The starting design is an 88-residue minibinder that lies against a thiamine pyrophosphate-dependent enzyme from Streptosporangiales.

Target sequence: MTPQPMTPQPMTPQPTIPPTTTPVMNSTEALEALIKCSGHQPVVFTTGYTCRRAYALHDAPNHFYMTGSMGLAGAIGTGLALADPATPVLVVDGDGSLLMNPANSLLATAYDVHNLHHVVLDNGRNESTGGQPTVAAGVRFPHLASGLGYRDARTVNDVHELAGRLGELTRDGGRGPTFTHCPVTDAGAHPGERVDIPLPEISQRLADWLAQHRRGRV

Starting binder sequence: SKMDEFIEAFEKLAEAVLSGDKSDVDQDEVDEVQEKLEELLEEHPDNDQIQALAHVIQFTLDSDPGDPKAIKALKHLADLLKDIYDNQ

The two are predicted to dock like this:
């Protein structure tokens, strides 16, 4: 009895969301929604075009622009959220910045920092290295975030979904730590401006803002 | 180094809070940590990572330095600050 040769079938990759699909939301639209929905609450913007675009669109004393190395936005946001547990804190990261140091997520999730809300703008590029593709191709960010211990992790695909979610998290007392994955394009996005406020001044103005807005202060 | 002085002051505070024997924080120990952070800020005015993390640790200590959960999270932030300092 001769064994039948088995012709290997090619494994066709079947991505859940094809990488060639252009997101309908651009980075500027996402940032405008974030800034509008955050109101007076602290927002940490990761380094690179994320903070440069946010700065160019609208600067405010509650904005923390993390100029410098990637991967620190989550750690900064965690510290701010611990400092004022009554106030929601938004962290705006890129997919490259998140993947550089995912241990920032473990700080928030391991200590159940309920007022921290992480938003990842995913353009598939590492902005601090000149826009090279990230190794994040094929990463399912909501599954990664759930594995890291986020309480509520989801993808939002347009500005209306994003604004609705941000309203729930900031105005309606949504319990964190949360994770929001935002596929974005840079097509048509604002080019950004260099953040020309020195970081000691950014830090001090945010400290003053928190002192003014802590519950029970006049 | 100023970093070593900060770590030593912070670990002393952290040990006191995490031991569970004293729920009231010794303000002199908090003040020492704050002073060492201020010295780091003054010595590294152009290092954005040191500036950001040191200020965040200061803000957090100002709120409730006796909370063991906050102190455990701050230990990780202090370790990160030291890594950044050692690699500059």
């Amino acid at each position: 009895m001769t064994p039948q040769p088995m012709t290997p079938q090619p494994m066709t990759p079947q991505p859940t969301i094809p990488p060639t699909t252009t997101p309908v939301m651009n980075s500027t639209e996402a940032l405008e929604a974030l800034i509008k929905c955050s109101g007076h609450q602290p927002v940490v913007f990761t380094t690179g075009y994320t903070c440069r675009r946010a700065y160019a669109l609208h600067d405010a004393p509650n904005h923390f622009y993390m100029t410098g190395s990637m991967g620190l936005a989550g750690a900064i946001g965690t510290g701010l959220a611990l400092a004022d547990p009554a106030t929601p804190v938004l962290v705006v990261d890129g997919d490259g910045s998140l993947l550089m140091n995912p241990a920032n997520s473990l700080l928030a999730t391991a200590y159940d920092v309920h007022n921290l809300h992480h938003v990842v703008l995913d353009n598939g590029r590492n902005e601090s290295t000149g826009g090279q593709p990230t190794v994040a191709a094929g990463v399912r960010f909501p599954h990664l975030a759930s594995g890291l211990g986020y309480r509520d992790a989801r993808t939002v695909n347009d500005v209306h979904e994003l604004a609705g979610r941000l309203g729930e998290l900031t105005r309606d007392g949504g319990r964190g730590p949360t994770f929001t994955h935002c596929p974005v394009t840079d097509a048509g996005a604002h080019p950004g401006e260099r953040v020309d406020i020195p970081l000691p001044e950014i830090s001090q103005r945010l400290a003053d803002w928190l002192a003014q807005h802590r519950r029970g202060r006049v | 180094s100023k970093m070593d002085e900060f770590i030593e002051a912070f670990e002393k505070l952290a040990e006191a809070v995490l031991s569970g024997d004293k729920s009231d924080v010794d303000q002199d120990e908090v003040d020492e940590v704050q002073e060492k952070l201020e010295e780091l800020l003054e010595e590294h005015p152009d290092n954005d990572q040191i500036q950001a993390l040191a200020h965040v640790i200061q803000f957090t200590l100002d709120s409730d330095p006796g909370d063991p959960k906050a102190i455990k999270a701050l230990k990780h932030l202090a370790d990160l600050l030291k890594d950044i300092y050692d690699n500059q």

Nothing here is measured in the laboratory: all structures and binding effects are computed predictions.

The binder meets the target with its third and fourth helices. Helix 3 runs from the target's loop at T67 and S69, along its helical residues I76 and G79, to A83, with a flank against L199, P200, S203 and A207. Helix 4 covers the target's L72, A75, L107 and Y111. Each step mutates the binder and compares it with the parent, the best design so far.

Is there any binding penalty from H55T? Yes, a penalty is predicted, and the mutation is dropped. In helix 3, the binder's H55 rests against the target's P200 and S203 and hydrogen-bonds to the serine. Threonine may be too short to reach them, though the variant cannot be placed reliably enough to check.

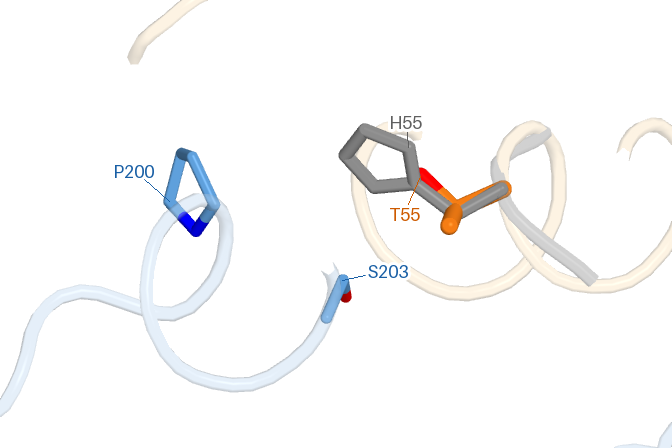
H55T overlaid on the parent's pose near target P200 and S203, with the old side chain gray, the new one orange and target residues blue. These views use one predicted model apiece and draw its polar contacts as dashes; only those that persist from model to model count as bonds in the text.

What does I84T do to affinity for the target? It leaves predicted affinity about where it was, so the parent stays. The binder's I84, in helix 4, touches the target's L72. A smaller, more polar residue seems tolerable here, but the variant's position on the target is uncertain.

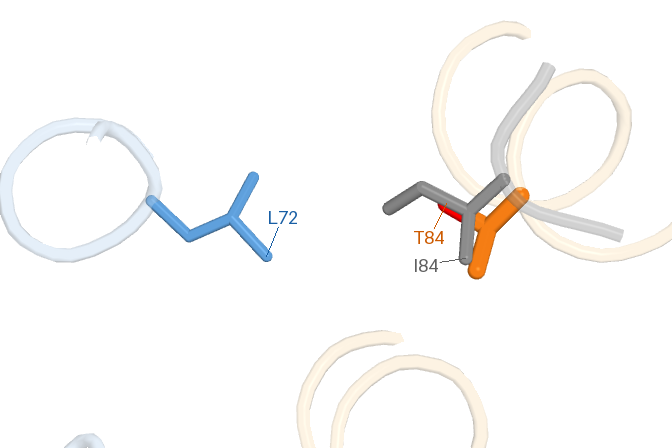
I84T beside target L72.

Does L77Q impair binding? Yes, modelled binding suffers, and leucine stays. The binder's L77, in helix 4, sits against the target's A75. No dependable pose emerges for the variant, but a polar amide is plausibly a poor partner for alanine's methyl group.

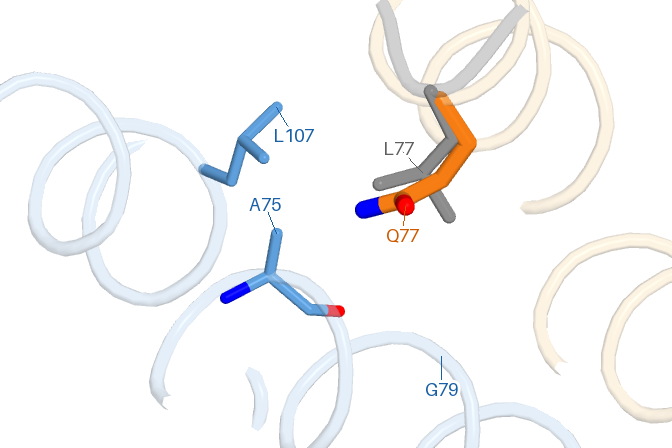
L77Q overlaid on the parent's pose, with target A75, G79 and L107.

Suppose someone claims that the F59L variant binds better than the parent: do you agree? The prediction disagrees, finding them about equal, so F59L is not kept. From helix 3, the binder's F59 reaches the target's L80, S203 and A207. Leucine retains only A207, while the binder's T60 picks up the target's L82. The aromatic ring appears dispensable.

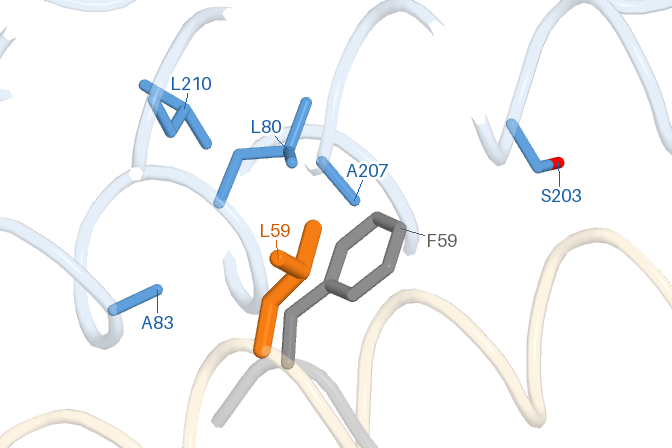
F59L among target L80, A83, S203, A207 and L210.

Can you tell whether D64N improves affinity? Yes, predicted affinity improves greatly, and this variant becomes the parent. The binder's D64, in the loop after helix 3, has no lasting contact with the target, whereas asparagine hydrogen-bonds to the backbone of the target's L82. An amide can donate a hydrogen bond where a charged carboxylate cannot, which may explain the gain. Nearby, the binder's T60 settles against the target's L82 and A83, and its S63 hydrogen-bonds to the target's R214.

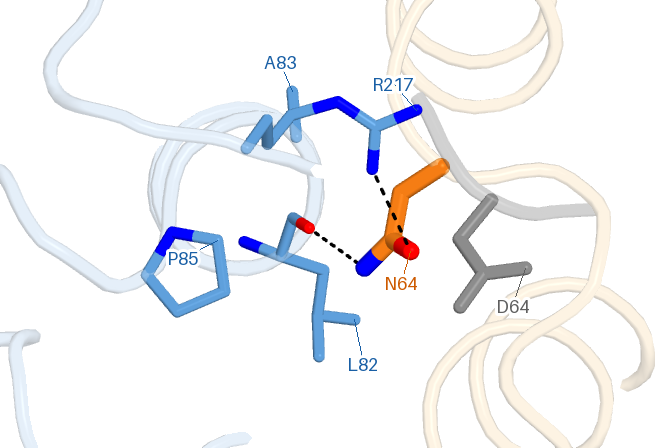
D64N with target L82, A83, P85 and R217.

Would you expect Q51E+A52Q+P65E to loosen the binder's hold? It does loosen in the prediction, and the set is discarded. In helix 3, the binder's Q51 only grazes the target's L199 and P200, while glutamate lies against them. The binder's A52 touches the target's F64 and M66; glutamine trades M66 for L199 and hydrogen-bonds to the target backbone at Y65 and T67. The binder's loop position 65 has no stable contact either way. These mostly added contacts do not explain the loss, and no single mutation can be blamed.

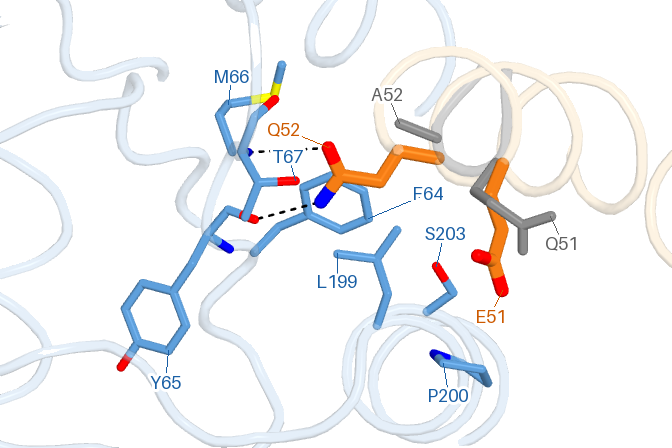
A52Q and Q51E with target F64, Y65, M66, T67, L199, P200 and S203.

Does Q49D carry a binding penalty? None; it brings a large predicted bonus and joins D64N in the parent. The binder's Q49, early in helix 3, hydrogen-bonds to the target's S69 and touches L72. Aspartate keeps these contacts and adds a hydrogen bond to the S69 backbone, so a short carboxylate probably fits this loop more closely. The binder's D48 and Q51 also come to rest on the target's T67 and L199, respectively, although its A52 leaves M66.

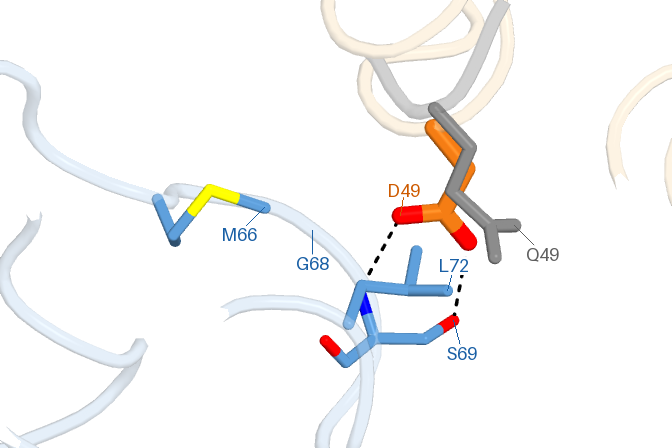
Q49D with target M66, G68, S69 and L72.

A basic question: what does D49W+H55S+F59E do to affinity? It sharply reduces predicted affinity, and the parent stands. The variant has no trustworthy pose, so only the old contacts can guide us. Tryptophan removes the carboxylate bonded to the target's S69, serine shortens the reach toward P200 and S203, and glutamate brings charge to a nonpolar patch of target L80, A83, A207 and L210. Any of these could contribute.

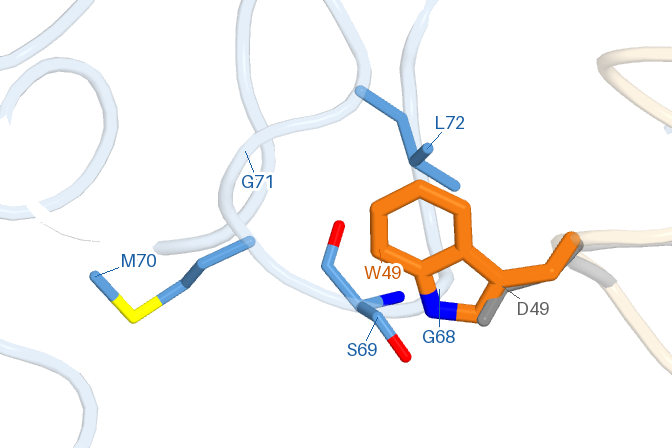
D49W overlaid on the parent's pose, with target G68, S69, M70, G71 and L72.

Does A73W impair binding to the target? Yes, computed binding is weaker, so it is set aside. The binder's A73, in helix 4, touches only the target's Y111, while tryptophan also spreads across A75, T78, G79, L82 and L107. Contacts shift elsewhere, with some gains, but the binder's F59, T60 and N64 lose the target's L210, L82 and A83, respectively. The bulky ring may win its contacts by displacing its neighbors.

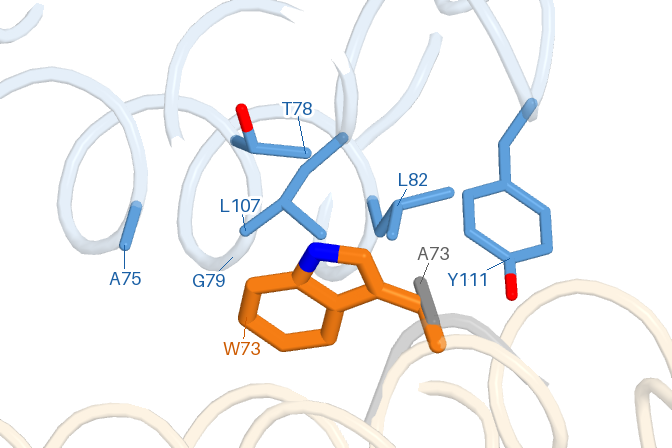
A73W among target A75, T78, G79, L82, L107 and Y111.

The F59M variant is a better binder than the parent: agree or disagree? Disagree; the two are predicted to be about equal, and the parent is retained. Methionine keeps the target's L80 and A207 and exchanges A83 and L210 for S203. The binder's N64 loses the target's A83, and its K69 loses a hydrogen bond to the Y111 backbone. Again, a sizeable nonpolar side chain seems able to replace the ring.

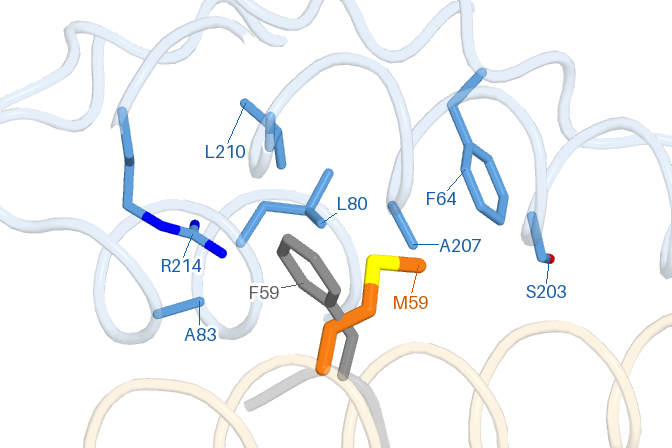
F59M with target F64, L80, A83, S203, A207, L210 and R214.

Could you say whether F59V+L77R+L80F improves affinity? No, predicted affinity drops steeply, and none of these is kept. Valine at binder position 59 reaches only the target's A207. Arginine at binder position 77 preserves leucine's contacts with the target's A75 and L107 and hydrogen-bonds to the A75 backbone, but places a charge in nonpolar surroundings. Phenylalanine at binder position 80, in helix 4, still meets the target's L72, while the binder's I84 loses it. Burying that charge is a plausible cost, though the mutations' effects cannot be separated.

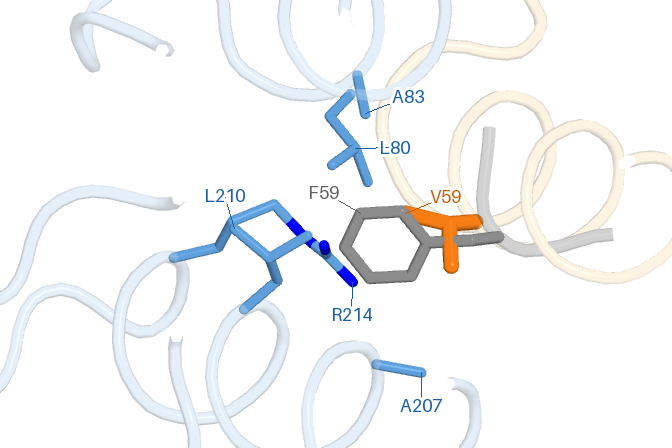
F59V with target L80, A83, A207, L210 and R214.

Would you expect T60V to loosen the hold on the target? No, the modelled hold is essentially unchanged, and threonine stays. In helix 3, the binder's T60 hydrogen-bonds to the backbone of the target's G79 and touches L82 and A83. Valine, similar in shape but without a hydroxyl, rests on G79 and A83. Shape may matter more here than the hydrogen bond.

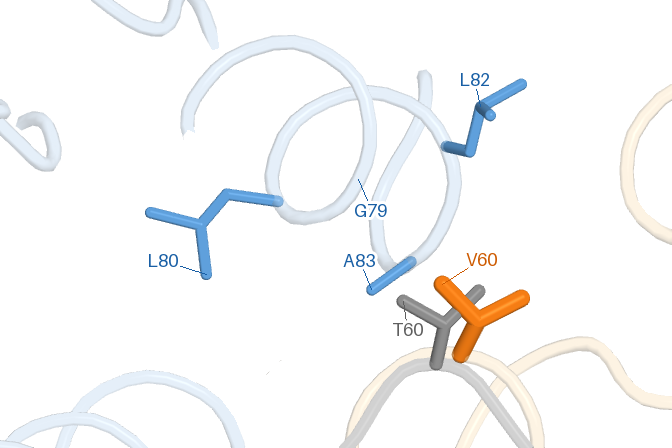
T60V with target G79, L80, L82 and A83.

Any binding penalty from D49E+K72I+L77S? Yes, a heavy one is predicted, so the parent remains. Glutamate lengthens the side chain bonded to the target's S69, isoleucine replaces a helix 4 lysine lying on the target's Y111, and serine removes the leucine that covers the target's A75 and L107. The loss fits the earlier results at positions 49 and 77, but the variant's placement is uncertain and no mutation is isolated.

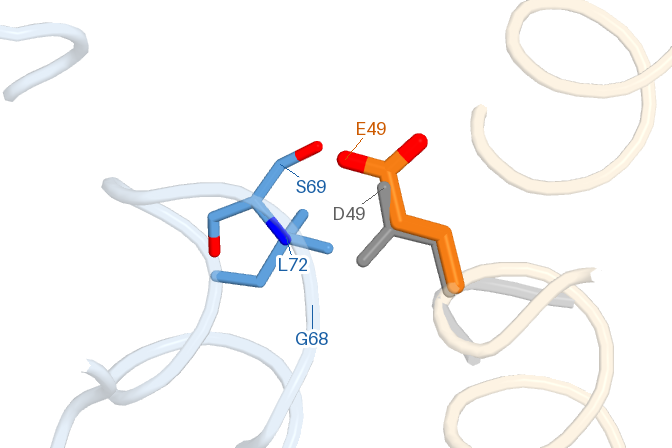
D49E overlaid on the parent's pose, with target G68, S69 and L72.

And what does F59M+S63G+A73V do to affinity? It raises predicted affinity, and the whole set enters the parent. The binder's M59 lies against the target's L80, L206, A207 and L210. Glycine at position 63, in helix 3, only brushes the target's A83, where serine sat, and R214, which now forms a salt bridge with the binder's D62. The binder's V73 extends beyond the target's Y111 to T78 and L82, perhaps filling space without tryptophan's crowding. Since F59M alone makes little difference, the gain probably needs at least one of the other mutations, but we cannot say which.

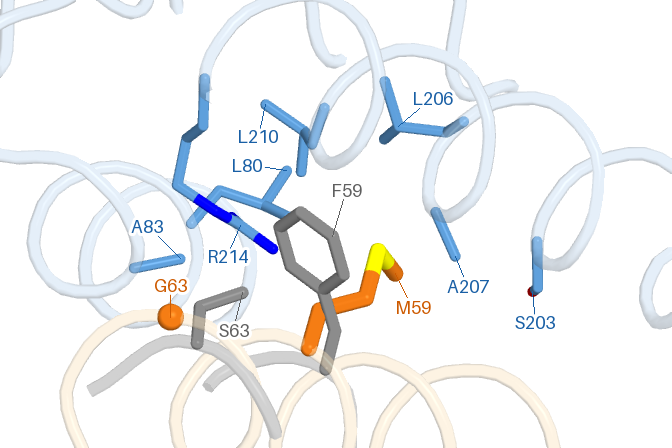
F59M and S63G with target L80, A83, S203, L206, A207, L210 and R214.

Does D48N impair binding? No, predicted binding stays about the same, and aspartate remains. The binder's D48, early in helix 3, hydrogen-bonds to the target's T67 and touches L199. Asparagine does likewise and adds a bond to the T67 backbone without evident benefit, which suggests the charge is not essential.

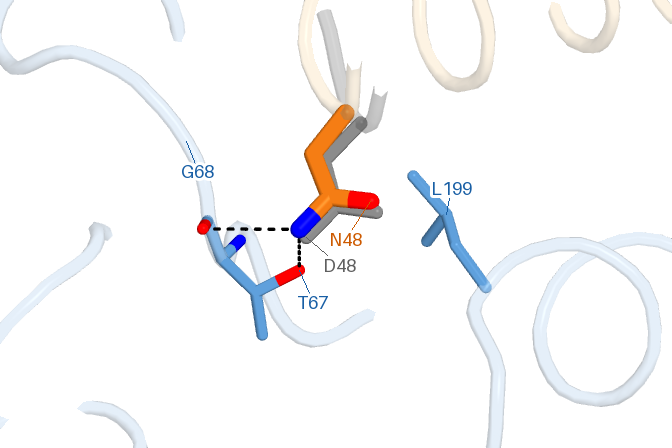
D48N with target T67, G68 and L199.

The best design overall carries Q49D+F59M+S63G+D64N+A73V. It is predicted to bind far better than the starting design, with a confidently modelled interface.

Final binder sequence: SKMDEFIEAFEKLAEAVLSGDKSDVDQDEVDEVQEKLEELLEEHPDNDDIQALAHVIQMTLDGNPGDPKAIKVLKHLADLLKDIYDNQ

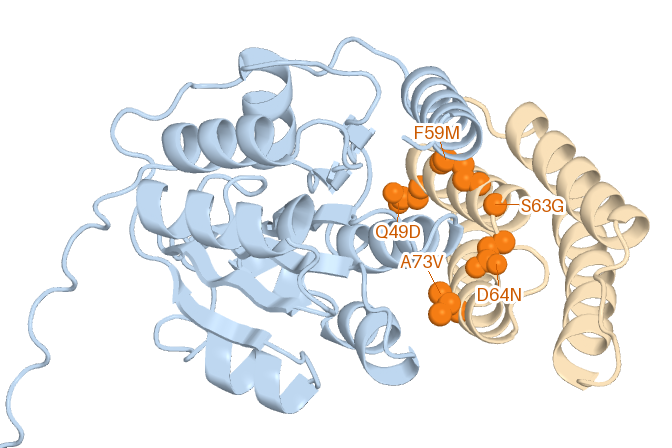
The final complex, with the target pale blue, the binder pale orange and side chains that differ from the start as orange spheres.

For this target, the predictions favor short polar side chains that meet its backbone at either end of helix 3: aspartate at binder position 49 for the target's S69, and asparagine at binder position 64 for the target's L82. They favor histidine over threonine at binder position 55, facing the target's P200 and S203, and leucine at binder position 77, over the target's A75. Binder position 59 accepts phenylalanine, leucine or methionine near the target's A207. Valine at binder position 73, against the target's T78, L82 and Y111, is supported only together with M59 and G63. There is latitude for aspartate or asparagine at binder position 48, and threonine or valine at 60.

The predictions argue against tryptophan at binder position 73 and polar replacements at 77. Less certainly, since these occur only in combinations, they discourage larger replacements for the binder's D49, and valine or glutamate at 59. Extra contacts alone do not ensure better predicted binding.